Designing a minibinder against an HxlR-type helix-turn-helix protein

The target is a protein containing an HxlR-type helix-turn-helix domain. Its binding site spans a helical surface, neighboring strands and a loop.

Target sequence: MKVQSDNTRSIEVCSESNNTRTKETCKKAANAIKDTLYVLGGKWKLPILMTLAAGPQRFGELQKALESITPKVLSKELRELELNEFITRTVHPTTPVTVEYSLTTYSKSLEKVLLELRDWGMAHRRRLKESSKARRAAAGKAAEAASR

Starting minibinder, 81 residues: MSKRERALKLIRRYIKRFEKEGSPEAKEKVKTYKYLEKYVKETPEDKLTKEEGKDFLYALFPGEDEDLEEFMDKFLDELSQ

Predicted starting complex, target first:
């Protein structure tokens, strides 16, 4: 009996009601992912949103929390998040003037997305560590066998 | 002339230019430059530095604008005297 490969099996994200996968539903799913990446893609946008989840922050506080981001990049990322209405920038007429960033109510719509990305990222990192450990163990055994 | 006075003179020159233009975009720029004027007036001398000013500029002027980069260079030069 020949075992068929499942390389052609679709990922469940293409399925809709009546559980039927079509090329059109897969295209719709792919286009939705492209829309998501258009607004949230890149190295910094999701980490910025996670940092602001703890409360409002000033520019310097954000830069410190994110560590290696430059001011020019941070400013650009914050402007894009503001234009997509994920954050609010507030200029306070204090003495001296201060600028503060905070999440919008609309940002709550991202909560499930952020949690799933976190969970998947943690699981992926664990898998990579296990794979690396297995490769080092195999390399050690090969080196030991060769040196006998 | 002190670095504070030179920085204020630069800011006020840009405010006057945008007030003369009068467009909706220029009116928004006037508001932003007036916040920068207030910052420079009120920030203690020992905190009115290139590094602090740079962070404030990036927070106050989000995004990318070639004219803004020229202003930023001139402004930060005045703070580093």
């Amino acid at each position: 009996m020949k075992v068929q490969s499942d390389n052609t099996r679709s990922i469940e994200v293409c399925s809709e009601s009546n559980n039927t996968r079509t090329k059109e539903t897969c295209k719709k799913a792919a286009n939705a992912i492209k829309d998501t990446l258009y607004v949230l893609g890149g190295k910094w946008k999701l980490p910025i949103l996670m940092t602001l989840a703890a409360g409002p922050q000033r520019f310097g506080e954000l830069q410190k929390a994110l560590e290696s981001i430059t001011p020019k990049v941070l400013s650009k990322e914050l402007r894009e998040l503001e234009l997509n209405e994920f954050i609010t920038r507030t200029v306070h007429p204090t003495t001296p003037v201060t600028v503060e960033y905070s999440l919008t109510t609309y940002s709550k719509s991202l909560e499930k997305v952020l949690l799933e990305l976190r969970d998947w990222g943690m699981a992926h990192r664990r898998r990579l560590k296990e794979s690396s450990k297995a490769r080092r163990a195999a390399a050690g055994k090969a080196a030991e066998a060769a040196s006998r | 002339m002190s670095k504070r006075e030179r920085a204020l003179k630069l800011i006020r020159r840009y405010i006057k230019r945008f007030e003369k233009e009068g467009s909706p975009e220029a009116k928004e720029k006037v508001k932003t430059y007036k916040y920068l004027e207030k910052y420079v007036k009120e920030t203690p001398e020992d905190k009115l530095t290139k590094e602090e000013g740079k962070d404030f500029l990036y927070a106050l002027f989000p995004g990318e604008d070639e004219d803004l980069e020229e202003f930023m260079d001139k402004f930060l030069d005045e703070l580093s005297q």

All structures and binding effects described here are predicted by computer, and none is measured in a laboratory.

Initially, the binder's helix 2 lies along the target's V91 and its loop from P93 to V97. Helix 3 meets target F59, P71, K72 and S75 on the helices, and R89, V99 and Y101 on the strands. Each variant is made from the best design so far, the current lead, and compared with it.

What does K38W do in helix 2? The variant is predicted to bind more weakly. The lysine lies against target P93 and V97, while tryptophan leaves no reliable model of the complex, perhaps because a rigid ring fits this loop poorly.

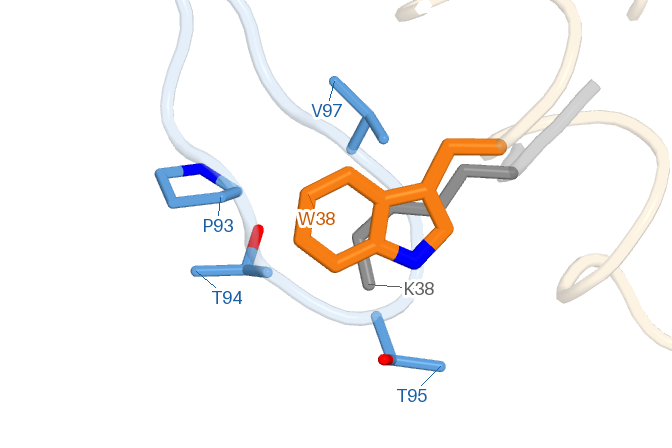
K38W near target P93 and V97, with the old side chain gray, the new one orange and target residues blue. The close-ups each come from a single predicted structure, whose polar contacts are dashed; a bond that most other predictions lack is treated as absent in the text.

What about P62A, in the loop after helix 3? It is predicted to bind more tightly and becomes the current lead. Proline touches target R79 and R89. Alanine keeps only R89, and binder E64 now meets R79. A smaller, less constrained residue may let the loop bring that acidic side chain toward the arginine.

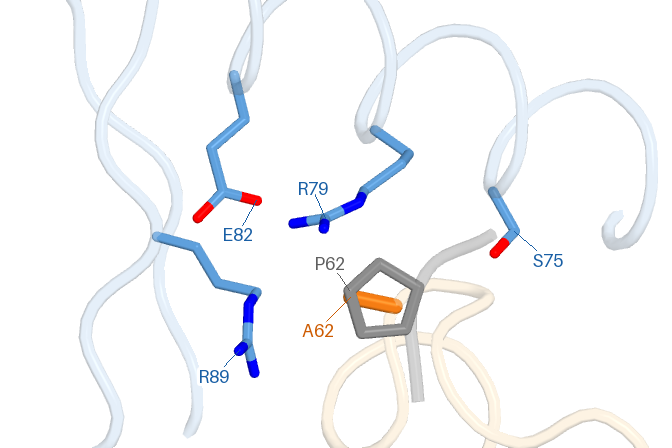
P62A near target R79 and R89.

How does D55L fare in helix 3? This variant is predicted to bind more tightly, so the mutation is carried forward. Aspartate touches only target F59, whereas leucine also reaches P71. Both rings are nonpolar and probably favor a hydrocarbon neighbor over a charge.

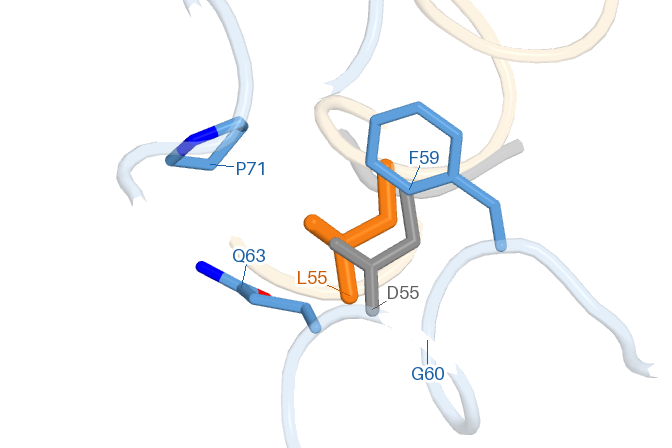
D55L beside target F59 and P71.

Back in the binder's loop, what comes of A62V? It is predicted to bind more weakly. Valine keeps target R89 and adds R79, but binder G63 loses its backbone hydrogen bond to target S75. Like proline, branched valine may restrict how the loop settles.

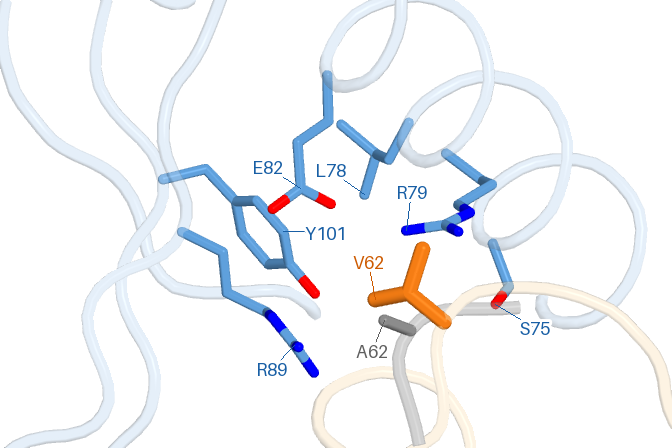
A62V near target S75, R79 and R89.

What if helices 2 and 3 change together, in K38Y+E42V+Y58Q? The combination is predicted to bind far more weakly. Binder K38 and E42 normally line the target loop, and Y58 rests on the target helices. No dependable arrangement emerges without them, and this variant alone cannot apportion the blame.

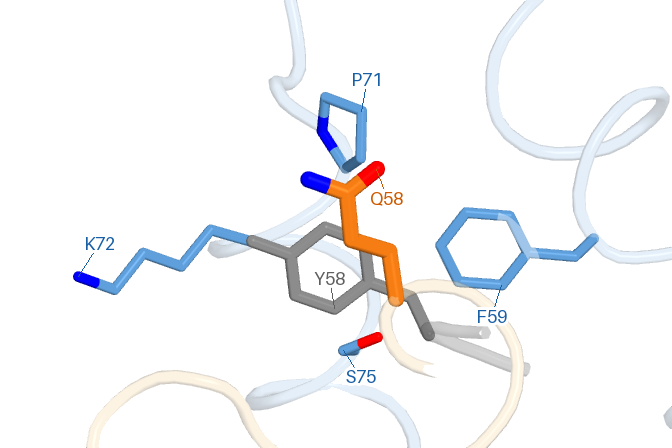
Y58Q, one of the combined mutations, near target F59, P71, K72 and S75.

What happens when Y39F removes a hydroxyl from helix 2? The design is predicted to bind more weakly. Either ring only grazes target P96 and V97, so the contacts do not explain the difference.

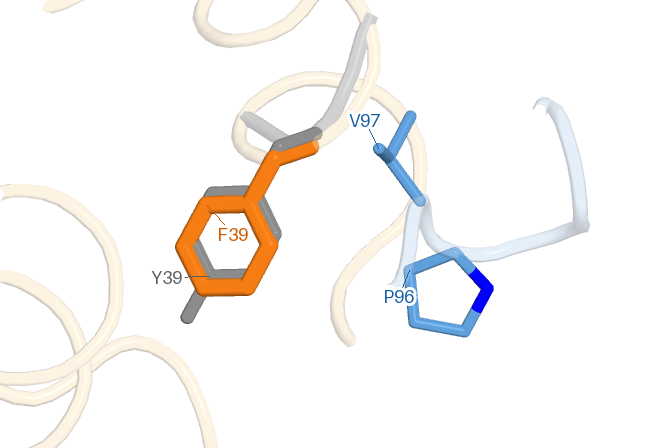
Y39F beside target P96 and V97.

How does helix 3 take Y58N? The variant is predicted to bind much more weakly. Asparagine retains the tyrosine's contacts with target F59, P71 and S75 but loses K72. A short amide probably cannot cover this surface as a broad ring does.

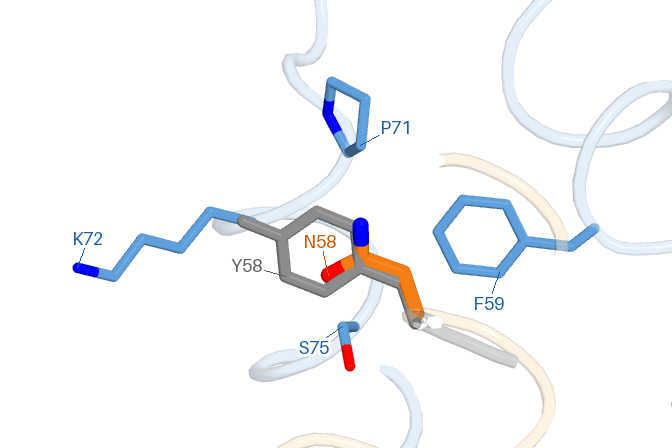
Y58N facing target F59, P71, K72 and S75.

And when F56Y adds a hydroxyl in helix 3? It is predicted to bind far more weakly. Both rings touch target V97, and tyrosine also hydrogen bonds to its backbone. Other contacts rearrange: binder K38 trades target P93 for T95, E42 leaves target P96, and L60 leaves target V91. Accommodating the hydroxyl seems to cost more than the new bonds return.

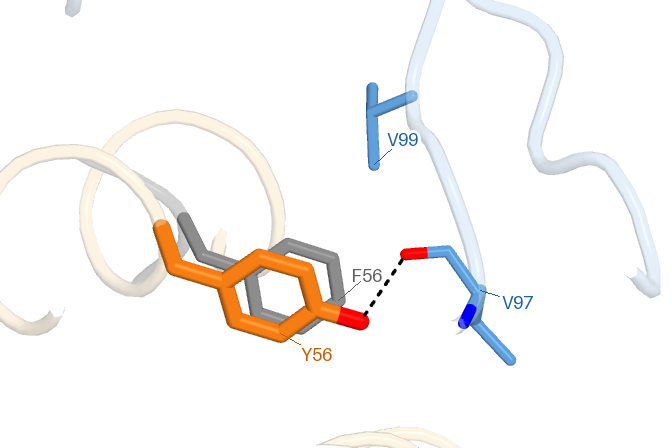
F56Y near target V97 and V99.

What follows from F56Y+Y58F+L60I, all in helix 3? This design is predicted to bind much more weakly. The original residues touch target V97, the helical surface and V91, respectively, but the variant cannot be placed with confidence. F56Y is damaging alone, so the effects of the other two remain unknown.

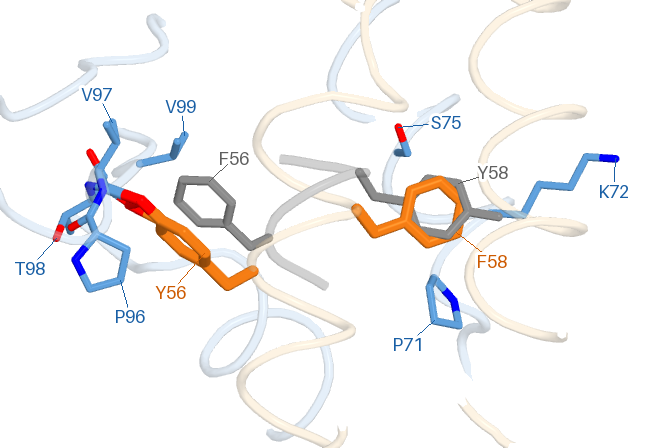
Y58F and F56Y near target P71, K72, S75 and V97.

Where do the charges of Y35K+K38E+L55D take the design? It is predicted to bind far more weakly. In helix 2, positions 35 and 38 lose their hold on the target's V91, P93 and V97 patch. In helix 3, aspartate gives up leucine's contacts with target F59 and P71 for a salt bridge to R58 and a hydrogen bond to the G60 backbone. These polar links apparently cannot replace the lost nonpolar packing.

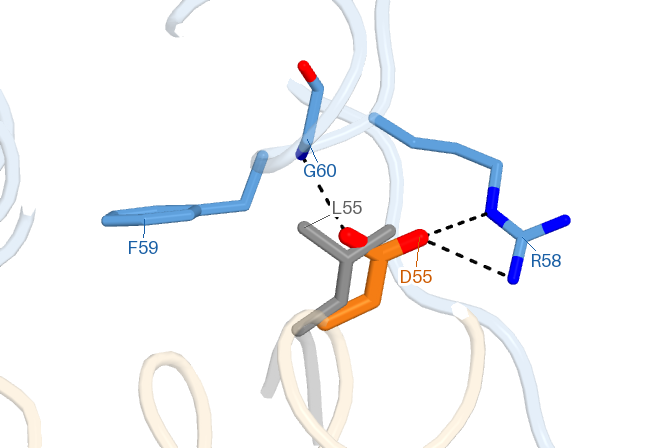
L55D near target R58, F59 and G60, with the old binder laid onto the new pose.

Does K54R, in helix 3, make a difference? The variant is predicted to bind about as tightly as the current lead and is not kept. Neither side chain makes lasting contact with the target here.

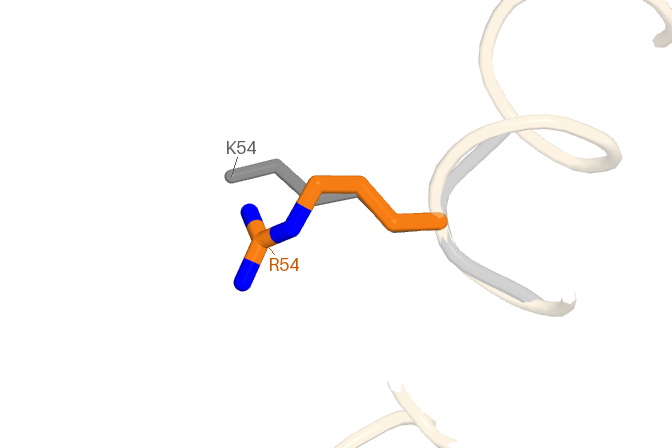
K54R, with no target residue close enough to be drawn.

What of E42Y in helix 2? Predicted binding is essentially unchanged, and glutamate stays. Both residues lie against target T95 and P96, suggesting that this contact needs no negative charge. Binder K38 loses target P93 with little apparent consequence.

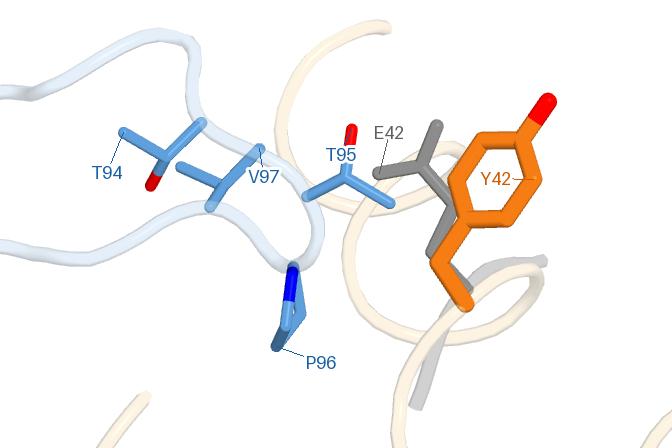
E42Y beside target T95 and P96.

What does Y58Q do by itself? It is predicted to bind far more weakly. Tyrosine spans target F59, P71, K72 and S75, while glutamine yields no trustworthy complex. As with asparagine, an amide seems a poor substitute for the ring, and this mutation could suffice to explain the result of K38Y+E42V+Y58Q.

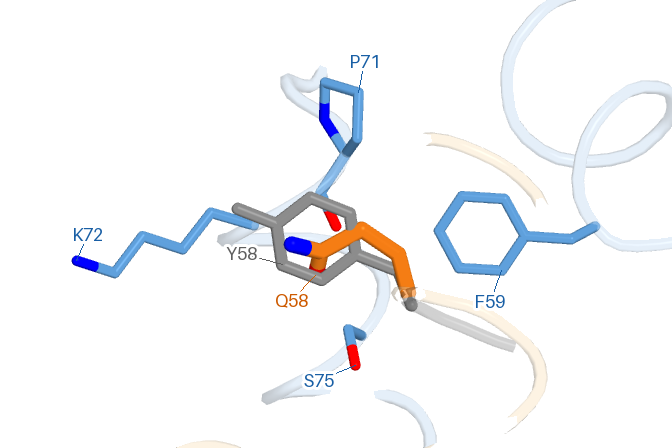
Y58Q near target F59, P71, K72 and S75.

Returning to helix 2, how does K38F compare? The variant is predicted to bind much more weakly. Phenylalanine touches target P93 and V97 as lysine does, but binder Y35 loses target V97, E42 loses target P96, and A59 loses its backbone hydrogen bond to target R89. Every ring tried here accompanies a setback, so lysine's flexibility or charge may help seat the binder.

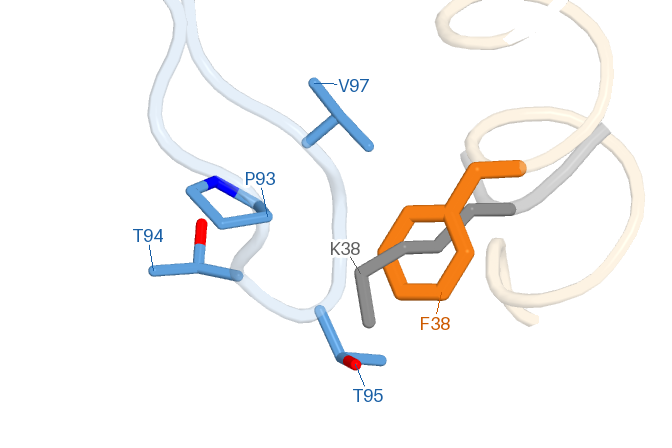
K38F against target P93 and V97.

What results from L60F in helix 3? It is predicted to bind far more weakly. Phenylalanine preserves leucine's contact with target V91 and its backbone bond to R89, and also reaches V99. However, binder K38 parts from target P93, and binder A62 from target R89. The added bulk may displace neighboring parts of the interface.

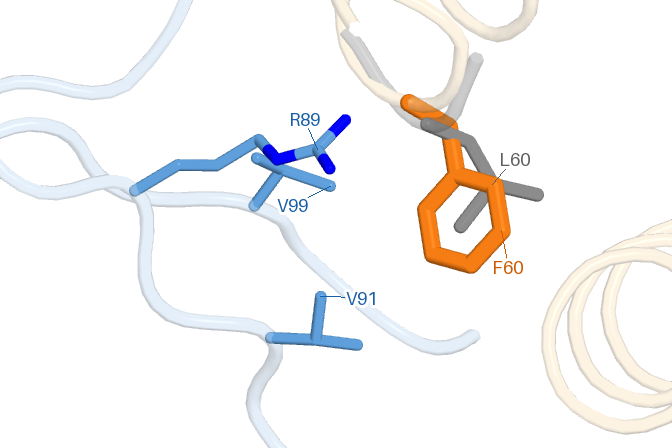
L60F near target R89, V91 and V99.

How about E42T+Y58S+G63Q, spread across helix 2, helix 3 and the following loop? The result is predicted to bind much more weakly. Threonine maintains the contacts with target T95 and P96, but serine keeps only target F59 among the tyrosine's partners. Position 63 loses its backbone bond to target S75. Removing the ring is a likely contributor, though the effects are not separated.

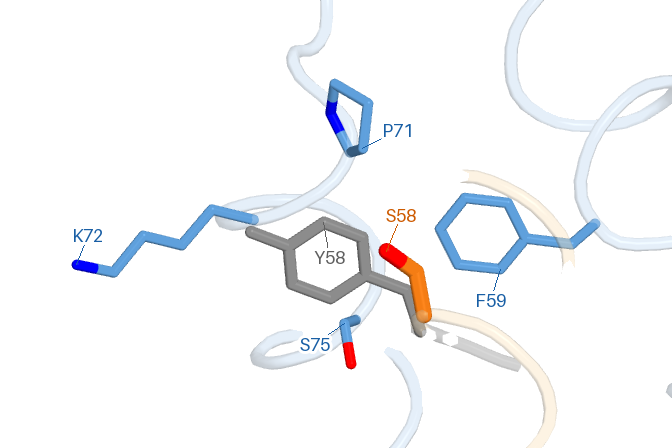
Y58S facing target F59, P71, K72 and S75.

What does F56S bring to helix 3? This variant is predicted to bind far more weakly. Where phenylalanine rests on target V97, serine touches V97 through V99 and hydrogen bonds to their backbone at V97 and V99. The binder shifts, taking its Y35 off target V91 and V97. As with F56Y, new hydrogen bonds seem to come at the expense of the wider fit.

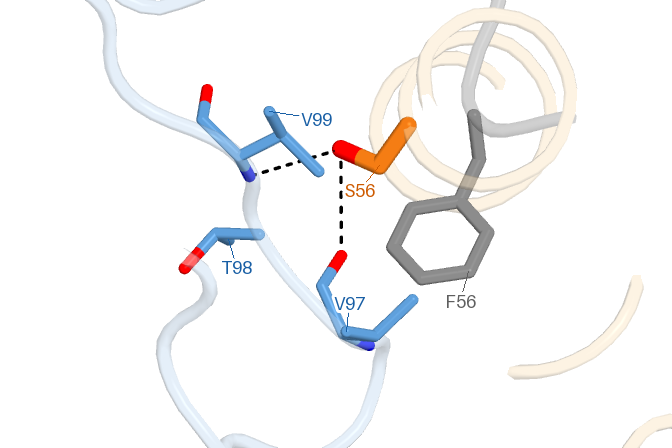
F56S beside target V97, T98 and V99.

What happens with Y35L+K54R+L55Y, across helices 2 and 3? The variant is predicted to bind more tightly and becomes the current lead. Binder L35 keeps target V91 but gives up P93 and V97, while binder R54 now reaches target P71. The new tyrosine retains target F59 and P71, adds G60 and Q63, and hydrogen bonds to Q63. A ring with a polar tip plausibly suits this nonpolar patch and its polar rim. Still, no single mutation can take the credit, and K54R, neutral alone, may act differently in this company.

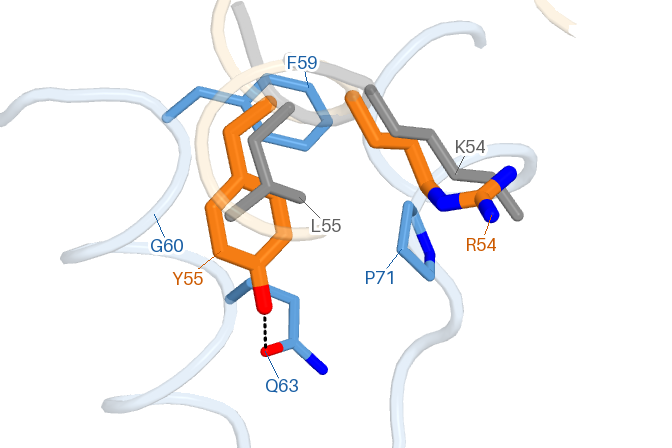
L55Y and K54R near target F59, G60, Q63 and P71.

And what does A59Y do in helix 3? It is predicted to bind much more weakly. Alanine nestles among target F59, V99 and Y101, with its backbone bonded to R89. Tyrosine gives no convincing placement, probably because the space is too small for it.

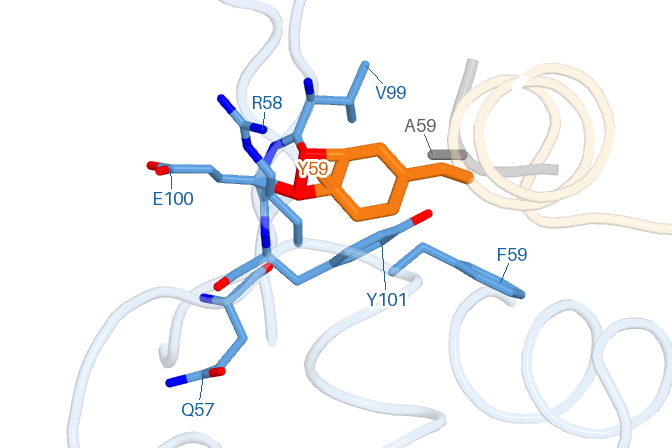
A59Y among target F59, V99 and Y101.

The best design carries Y35L+K54R+L55Y+P62A. It is predicted to bind far more tightly than the starting design, with a confidently modelled interface.

Final sequence: MSKRERALKLIRRYIKRFEKEGSPEAKEKVKTYKLLEKYVKETPEDKLTKEEGRYFLYALFAGEDEDLEEFMDKFLDELSQ

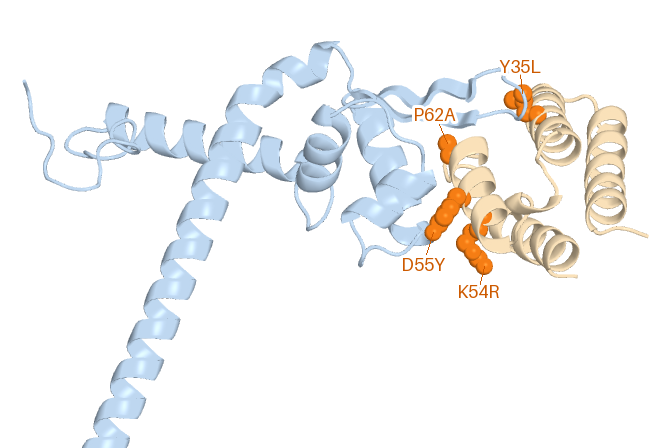
The final complex, with the target pale blue, the binder pale orange and side chains that differ from the start as orange spheres.

So what does this target want from a binder? The predictions favor an interface carried by helix 3. Position 55 benefits from a sizable uncharged side chain over target F59 and P71, with tyrosine in the best design. Binder F56 supplies a nonpolar ring against target V97, and Y58 spreads across the target helices. A small alanine at 59 and leucine at 60 present their backbone to target R89. In the following loop, alanine is favored at 62, and binder E64 forms a salt bridge with target R79. Along the target loop, the predictions favor keeping binder K38 and Y39, while position 42 accepts glutamate or tyrosine.

They disfavor rings at binder positions 38, 59 and 60, hydroxyls at 56, smaller polar residues at 58, aspartate at 55, and proline or valine at 62. An added contact or hydrogen bond appears to help only when the surrounding interface can accommodate it.